Scientist: The target is large ribosomal subunit protein bL17, from the PVC group.

Target sequence: MQHARKKFRVGRTSSHNRCMLANMLKSLIHNERIETTLPKAKELRRHADKMITLAKKNTLAARRLAVGRLMVRYNTLTSKEARQVKAGDLSAYNVDRRVIGKLFDVLATRFSSRNGGYTRILKLQNRVGDNAQKCIIEFLA

Starting antibody Fv: VH: EVQLVESGGGLVQPGGSLRLSCAASGFTFDYQLYHWVRQAPGKGLEWVAYILANYGVTYYADSVKGRFTISADTSKNTAYLQMNSLRAEDTAVYYCARILLGYGFGGFAYWGQGTLVTVSS VL: DIQMTQSPSSLSASVGDRVTITCRASQSDFYSVAWYQQKPGKAPKLLIYSTDTLASGVPSRFSGSRSGTDFTLTISSLQPEDFATYYCQQRTVKSSTFGQGTKVEIK

The predicted pose of the binder on its target:
């Protein structure tokens, strides 16, 4: 989610910036590729790498920490929906639940042989009107 | 309805080869992660290998590394276990299994009925 | 490499008994264990995942818990259909390890 306010501040952390980073990180995990500005991508890369390393630990503590850092919101499920989920039908899950599942089920496994450096940044043509360097951040192949 | 069906088991001589198949159906949001688990007669469960087919990632138990190859055809929702240089100790029921998705700590929630491989002279 | 040491290897019990099976992980960093029930000639059935969460359709008499590196499956009141072999499992991102199994037999 992009702010409607002033330019995003890089190198300073606030409650607002942490929410923005959590949302961007969830989007990166979900889509494996997002477009942003270079300062945001550099900060996001550090967090994304830590998330993958955390998920590879495969512990309840790692999951709880990841849930907190991603600000995962668990949608309420009906009894029918909960049974469907346990049977392998995840259609009732919101995006946040799917993101945490993907992180631990898929991305941790995908990068099991690599130790760090799970993303790359590809520079794009600058965004018109605000001088911020545009780029893509994506998970490596 | 979610289903896994193994096939391809049979009797083979030591040093021989067999190819097992696991056909999957009914899964949603499928990253094509398959496990093979085997059980020798009267013995416990032994994990054999996995494939995360959408990304080409594989891992093998030390007991089969170099002899077995796991692969998949994602368009057919089918995983394969190519077993070469078979030994008597490879005699087992071979199960295809998949994890319970969405939790990261899910166990193998989905199992086929197994296919018997007998390695005997 | 992580080993899962399961005990006991077998036990005899009567219907209605409380049954406890323990699985010890060789390393303290692992907090996630699954439990399976297997009857002769059948595929294993998932009972518990994430240490303490019941799988779909599993009766509430089954429970899982953890103390340190010891993981426990408990059947609060054994039923006739519960006579089976039980396995614990630990999974890493690279591999999986099963315990040796516990056969629960009728006394």
């Amino acid at each position: 989610m992009q702010h409607a306010r002033k330019k995003f501040r890089v190198g300073r952390t606030s409650s607002h910036n942490r929410c923005m980073l959590a949302n961007m990180l969830k989007s990166l995990i979900h889509n494996e590729r997002i477009e942003t500005t270079l300062p945001k991508a550099k900060e996001l890369r550090r967090h994304a790498d830590k998330m993958i390393t955390l998920a590879k630990k495969n512990t309840l503590a790692a999951r709880r920490l990841a849930v907190g850092r991603l600000m995962v919101r668990y949608n309420t499920l009906t009894s029918k929906e909960a049974r469907q989920v346990k049977a392998g039908d995840l259609s009732a899950y919101n995006v946040d639940r799917r993101v945490i599942g993907k992180l631990f089920d898929v991305l941790a496994t995908r990068f099991s042989s690599r130790n760090g450096g799970y993303t790359r940044i590809l520079k794009l043509q600058n965004r018109v009107g605000d001088n911020a360097q545009k780029c893509i951040i994506e998970f490596l192949a | 309805e979610v289903q896994l069906v193994e096939s391809g088991g049979g009797l083979v001589q030591p040093g021989g080869s067999l190819r097992l198949s696991c056909a999957a159906s009914g899964f949603t949001f499928d990253y094509q992660l398959y496990h093979w688990v085997r059980q020798a007669p009267g013995k416990g469960l032994e994990w054999v290998a996995y494939i995360l087919a959408n990304y080409g990632v594989t891992y093998y138990a030390d007991s089969v590394k170099g002899r077995f190859t796991i692969s998949a055809d994602t368009s057919k929702n089918t995983a394969y276990l190519q077993m070469n240089s078979l030994r008597a100790e490879d005699t087992a029921v071979y199960y295809c299994a998949r994890i319970l998705l969405g939790y990261g700590f899910g166990g193998f929630a989905y199992w086929g009925q197994g296919t018997l491989v007998t390695v005997s002279s | 490499d992580i080993q899962m040491t399961q005990s006991p290897s077998s036990l005899s019990a009567s219907v209605g008994d409380r049954v406890t099976i323990t699985c010890r992980a060789s390393q303290s960093d692992f907090y996630s264990v699954a439990w399976y029930q297997q009857k002769p000639g059948k595929a294993p059935k998932l009972l518990i995942y994430s240490t303490d969460t019941l799988a779909s359709g599993v009766p509430s008499r089954f429970s899982g818990s953890r103390s340190g590196t010891d993981f426990t499956l408990t059947i609060s009141s054994l039923q006739p259909e519960d006579f089976a072999t039980y396995y614990c499992q630990q999974r890493t991102v690279k591999s999986s390890t099963f315990g040796q199994g516990t056969k629960v037999e009728i006394k």

Colleague: All structures and binding effects here are computed predictions, not measurements.

Scientist: Numbering sequentially along the heavy (H:) and light (L:) chains, with target residues unprefixed, what about H:Y55→A, H:I99→L, H:Y103→I and H:F105→R?

Colleague: H:Y55 hydrogen-bonds to E32, H:I99 touches D105, H:Y103's backbone bonds to R63, and H:F105 lies against N58, T59, L60, R63 and F104. Computed binding goes down. The E32 bond and H:I99's contact vanish, and H:R105 keeps only L60 and R63, perhaps a poor setting for another positive charge.

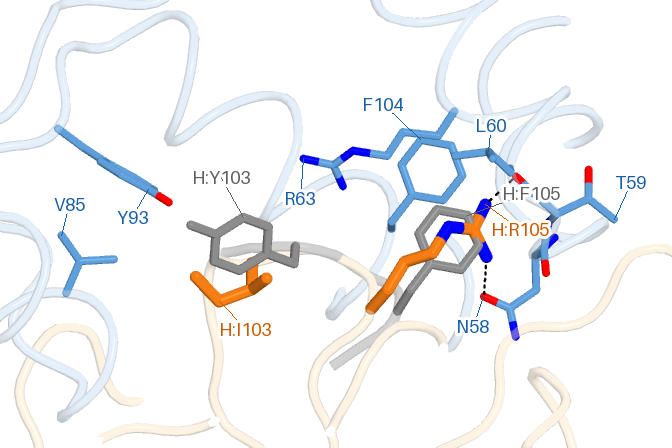
H:F105→R and H:Y103→I near N58, L60, R63 and F104, with old side chains gray, new ones orange and target residues blue. In every panel, a dashed line is a polar contact in that particular model; the description keeps to bonds found in a majority of the models.

Scientist: And H:L101→R with H:Y103→L?

Colleague: H:L101 grazes L90 and D105, beside H:Y103's backbone bond to R63. This variant is expected to be a much weaker binder. Its placement is uncertain, so contacts cannot explain why.

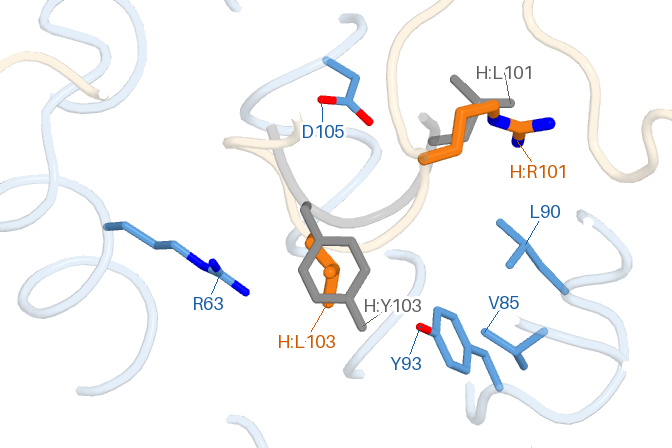
H:Y103→L and H:L101→R near R63, L90, Y93 and D105.

Scientist: What happens with H:F29→R and H:L52→N?

Colleague: H:F29 rests on L90, and H:L52 on T109 and R110. Computed binding falls. No reliable pose emerges, though asparagine may lack the nonpolar surface that leucine offers this helix.

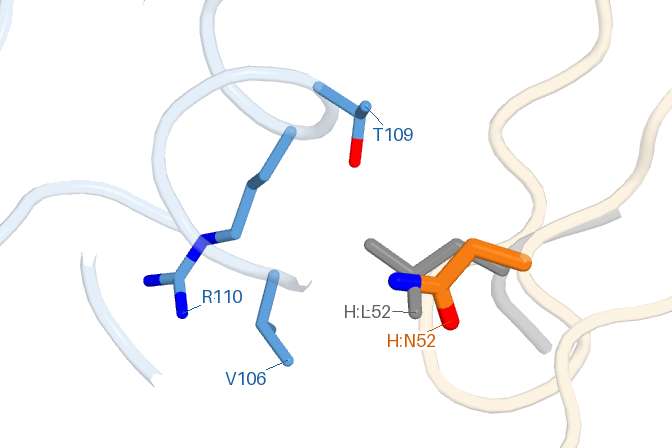
H:L52→N near V106, T109 and R110.

Scientist: How about H:L100→Q and H:G104→P?

Colleague: H:L100 contacts K86, and H:G104's backbone bonds to D105. A weaker binder is expected. Glutamine only brushes Y93 and D105. Proline touches R63, I100 and F104 but has no backbone NH to donate, and H:G102 loses its D105 bond too, which plausibly contributes.

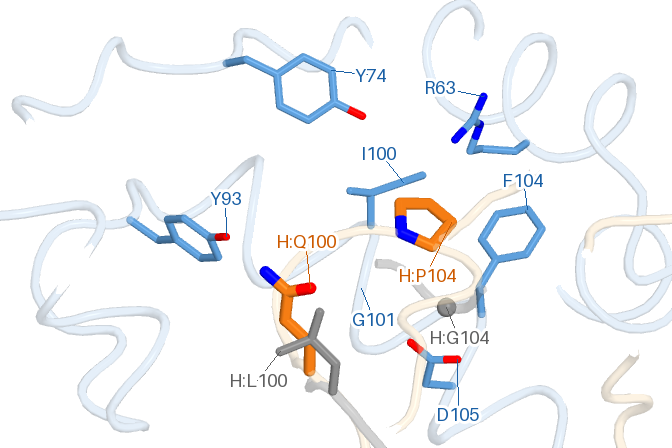
H:G104→P and H:L100→Q near R63, Y93, F104 and D105.

Scientist: Take H:V57→S, L:S56→E, L:R91→H and L:V93→E.

Colleague: H:V57 meets R110, L:S56 meets K86, L:R91's backbone bonds to N58, and L:V93 nestles against K56, A108 and S112. Computed binding drops sharply, with no dependable pose. Replacing nonpolar valines with polar residues may hurt, but no mutation is isolated.

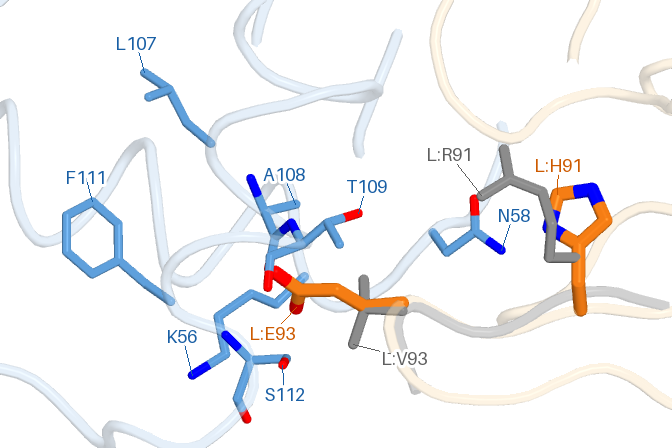
L:V93→E and L:R91→H near K56, N58, A108 and S112, with the variant laid onto the earlier design's pose.

Scientist: What of H:L100→F, H:G102→R, L:S50→N and L:L54→Y?

Colleague: H:L100 contacts K86 and L:S50 skims L60, while the backbones of H:G102 and L:L54 bond to D105 and K86, respectively. The variant is expected to bind more weakly. Its pose is unresolved; arginine might crowd the loop where glycine approaches D105.

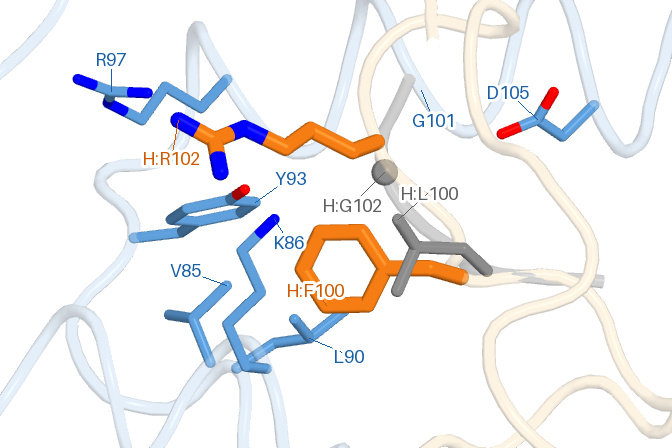
H:G102→R and H:L100→F near K86, L90, Y93 and D105.

Scientist: Suppose we combine H:Y31→W, H:G102→Y, H:G104→E and H:Y110→K.

Colleague: H:Y31 lies on K102 and V106, the glycines bond to D105, and H:Y110 bonds to A87's backbone. Computed binding goes far down, leaving no trustworthy pose. Larger side chains could distort the glycine-rich turn, and D105 could repel the glutamate.

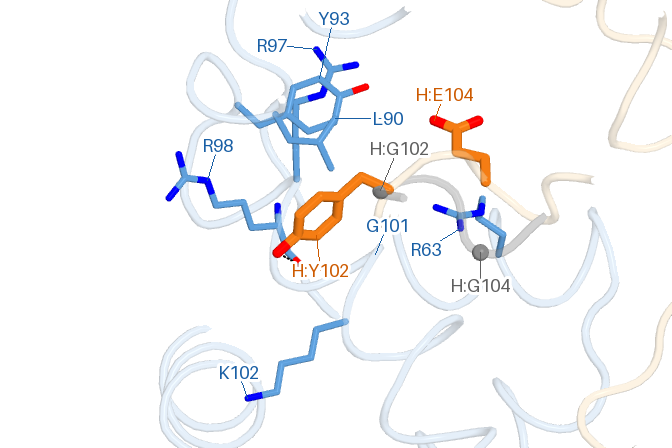
H:G102→Y and H:G104→E near R63, Y93, G101 and K102.

Scientist: And H:L33→N with H:L101→F?

Colleague: Both leucines lightly touch D105, and H:L101 also grazes L90. Computed binding is about unchanged. Asparagine makes no lasting contact, while phenylalanine spreads over L90, G101, K102 and D105. Losses elsewhere, including H:Y110's bond to A87, may offset that. The starting sequence remains the working design.

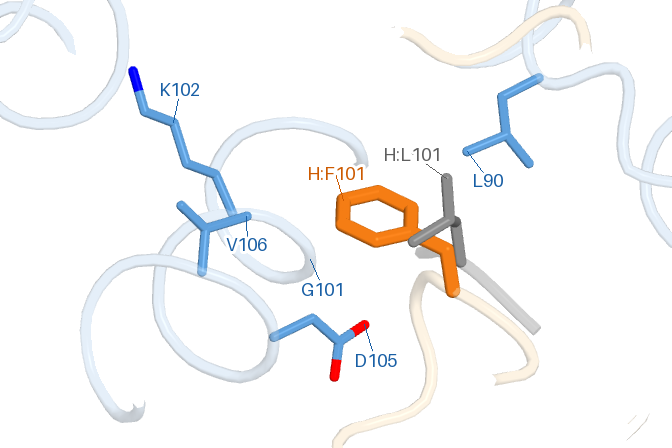
H:L101→F near L90, G101, K102 and D105.

Scientist: What do H:G102→P and L:T51→I do?

Colleague: H:G102 has its backbone bond to D105, and L:T51 has no regular target partner. The expected result is a far weaker binder. The pose is uncertain, but proline cannot donate that bond and restricts the backbone, making it the likelier cause.

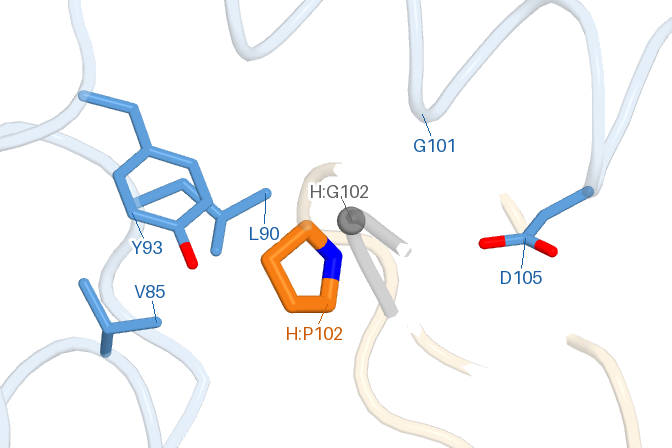
H:G102→P near L90, Y93, G101 and D105.

Scientist: How do H:F105→W, L:F30→I, L:Y31→D and L:Q90→L fare?

Colleague: H:F105 covers N58 through L60, R63 and F104, and L:Y31 touches T59 and L60. The other two make no consistent contact. Computed binding goes up, and this becomes the working design. Tryptophan stays against N58 through L60 and bonds to T59's backbone, which phenylalanine's ring cannot do. L:D31 bonds to the backbones of L60 and A61, where a helix's start suits a negative charge. Either could help.

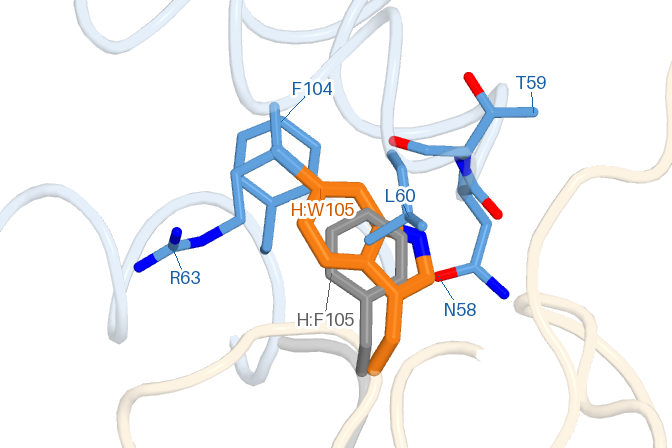
H:F105→W near N58, T59, L60, R63 and F104.

Scientist: From there, what about H:Y31→S and H:L52→K?

Colleague: H:Y31 leans on K102 and V106, and H:L52 on V106, T109 and R110. Computed binding plunges, and no pose is convincing. Serine probably covers too little of the helix, and lysine may be repelled by R110.

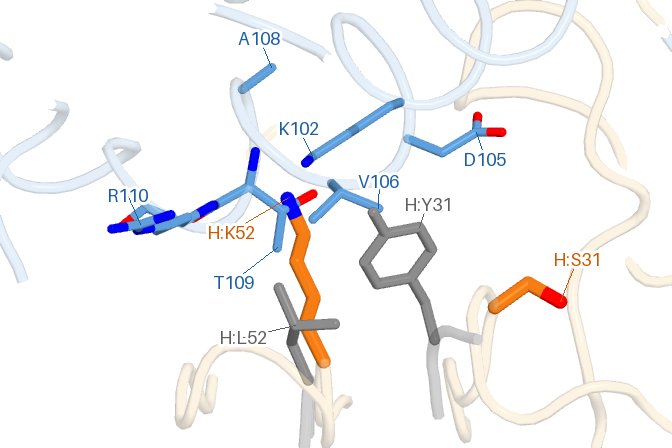
H:L52→K and H:Y31→S near K102, V106, T109 and R110, with the variant laid onto the earlier design's pose.

Scientist: And H:F29→E with H:Y59→T?

Colleague: H:F29 sits against G88 and L90, and H:Y59 hydrogen-bonds to S112 and S113. This is expected to be a stronger binder, so both carry forward. Glutamate just grazes L90 and threonine has no steady partner, so their contacts don't explain it. H:Y103 loses its R63 bond, but H:Y31 gains one to E32, which may help.

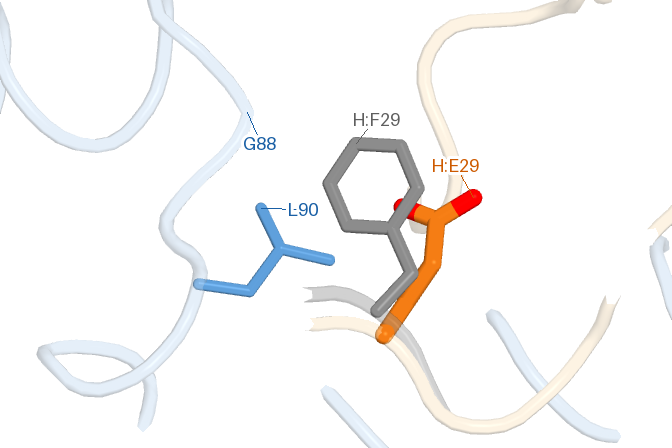
H:F29→E near G88 and L90.

Scientist: What about H:Y103→A and L:D31→Y, restoring that tyrosine?

Colleague: H:Y103 now packs against Y93 and hydrogen-bonds to it, while L:D31 bonds to the L60 and A61 backbones. Computed binding rises, giving a new working design. The backbones of H:A103 and H:W105 gain bonds to D105, perhaps because alanine lets the loop settle closer. L:Y31 touches T59, L60 and R63 and bonds backbone to backbone with N58. The mutations' shares can't be separated.

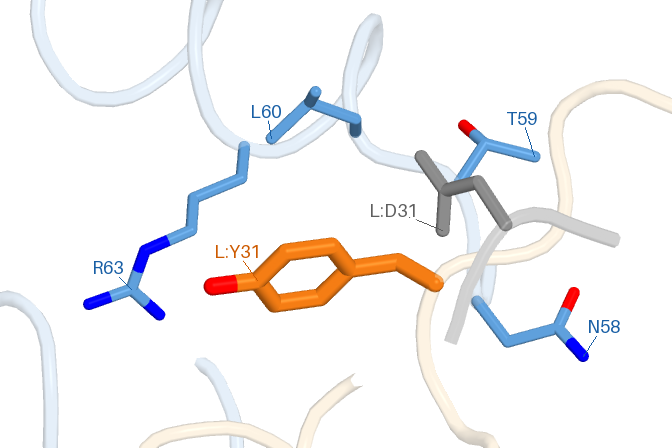
L:D31→Y near N58, T59, L60 and R63, with the old binder laid onto the new pose.

Scientist: How does H:G106→S with L:I30→Y compare?

Colleague: H:G106 skims D105, and L:I30 now rests on N58. It is expected to be a weaker binder. Serine has no stable contact, tyrosine only brushes N58, and L:S56 leaves K86. Either mutation might loosen the fit.

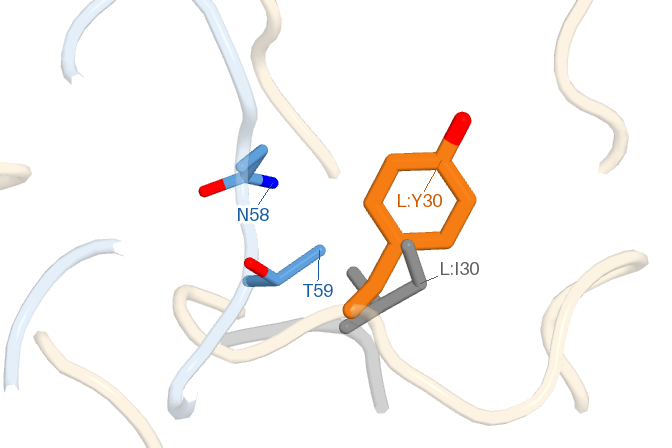
L:I30→Y near N58 and T59.

Scientist: And H:L100→Y with L:S32→Y?

Colleague: H:L100 lightly touches K86 through G88 and D105, and L:S32 hydrogen-bonds to N58. Computed binding declines. H:Y100 bonds to K86's backbone and lies along A87 and G88. However, L:Y32 gives up N58 for R63, which L:Y31 stops touching, so bulk there may outweigh the gain.

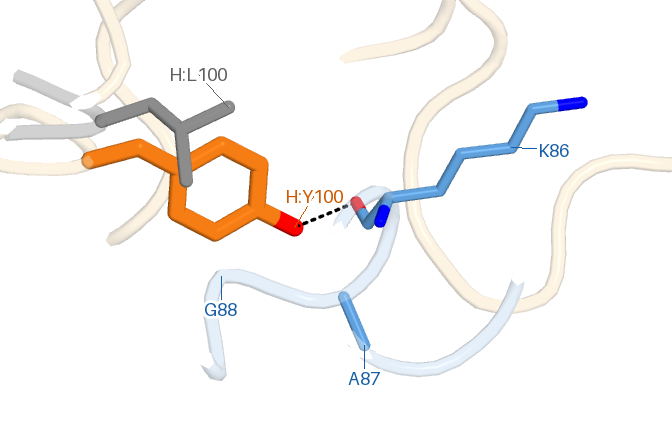
H:L100→Y near K86, A87 and G88.

Scientist: What about H:G106→S with L:I30→V?

Colleague: Again the glycine skims D105 and the isoleucine meets N58. Weaker binding is expected. Serine makes no lasting contact, and valine scarcely reaches N58. Both variants with this serine also loosen the N58 contact, so either explanation fits.

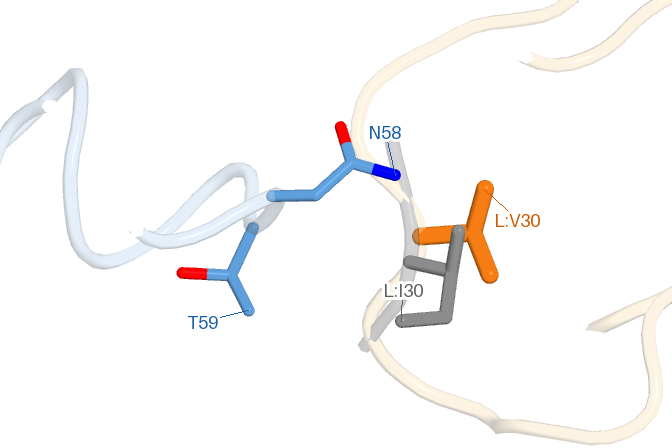
L:I30→V near N58 and T59.

Scientist: Which design comes out best overall?

Colleague: The one carrying H:F29→E, H:Y59→T, H:Y103→A, H:F105→W, L:F30→I and L:Q90→L, with L:Y31 restored. It is expected to be a much stronger binder than the start, and its interface is confidently predicted.

Final sequence: VH: EVQLVESGGGLVQPGGSLRLSCAASGFTEDYQLYHWVRQAPGKGLEWVAYILANYGVTTYADSVKGRFTISADTSKNTAYLQMNSLRAEDTAVYYCARILLGAGWGGFAYWGQGTLVTVSS VL: DIQMTQSPSSLSASVGDRVTITCRASQSDIYSVAWYQQKPGKAPKLLIYSTDTLASGVPSRFSGSRSGTDFTLTISSLQPEDFATYYCQLRTVKSSTFGQGTKVEIK

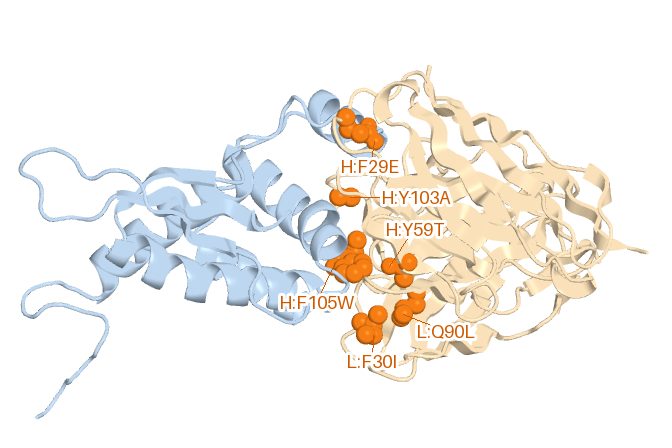
The whole final complex, with the target pale blue, the binder pale orange and side chains that differ from the start as orange spheres.

Scientist: So what does this target want from a binder?

Colleague: The predictions favor a compact heavy-chain CDR3 turn, H:G102, H:A103 and H:G104, offering backbone hydrogen bonds to D105. Next to it, they favor a large aromatic, H:W105, against K57, N58 and F104. The N58 to L60 stretch suits aliphatic L:I30, aromatic L:Y31 and small, polar L:S32, with L:R91's backbone also bonding to N58.

Around the helix bearing V106 through R110, they favor nonpolar H:L52, H:V57 and L:V93, plus tyrosines at H:31 and H:55 that both pack and reach E32. The original aromatics at H:29 and H:59 appear dispensable.

They disfavor proline or bulky side chains at H:102 and H:104, polar or charged replacements at H:52, and arginine at H:105. Since mutations always came in groups, each of these preferences is an inference.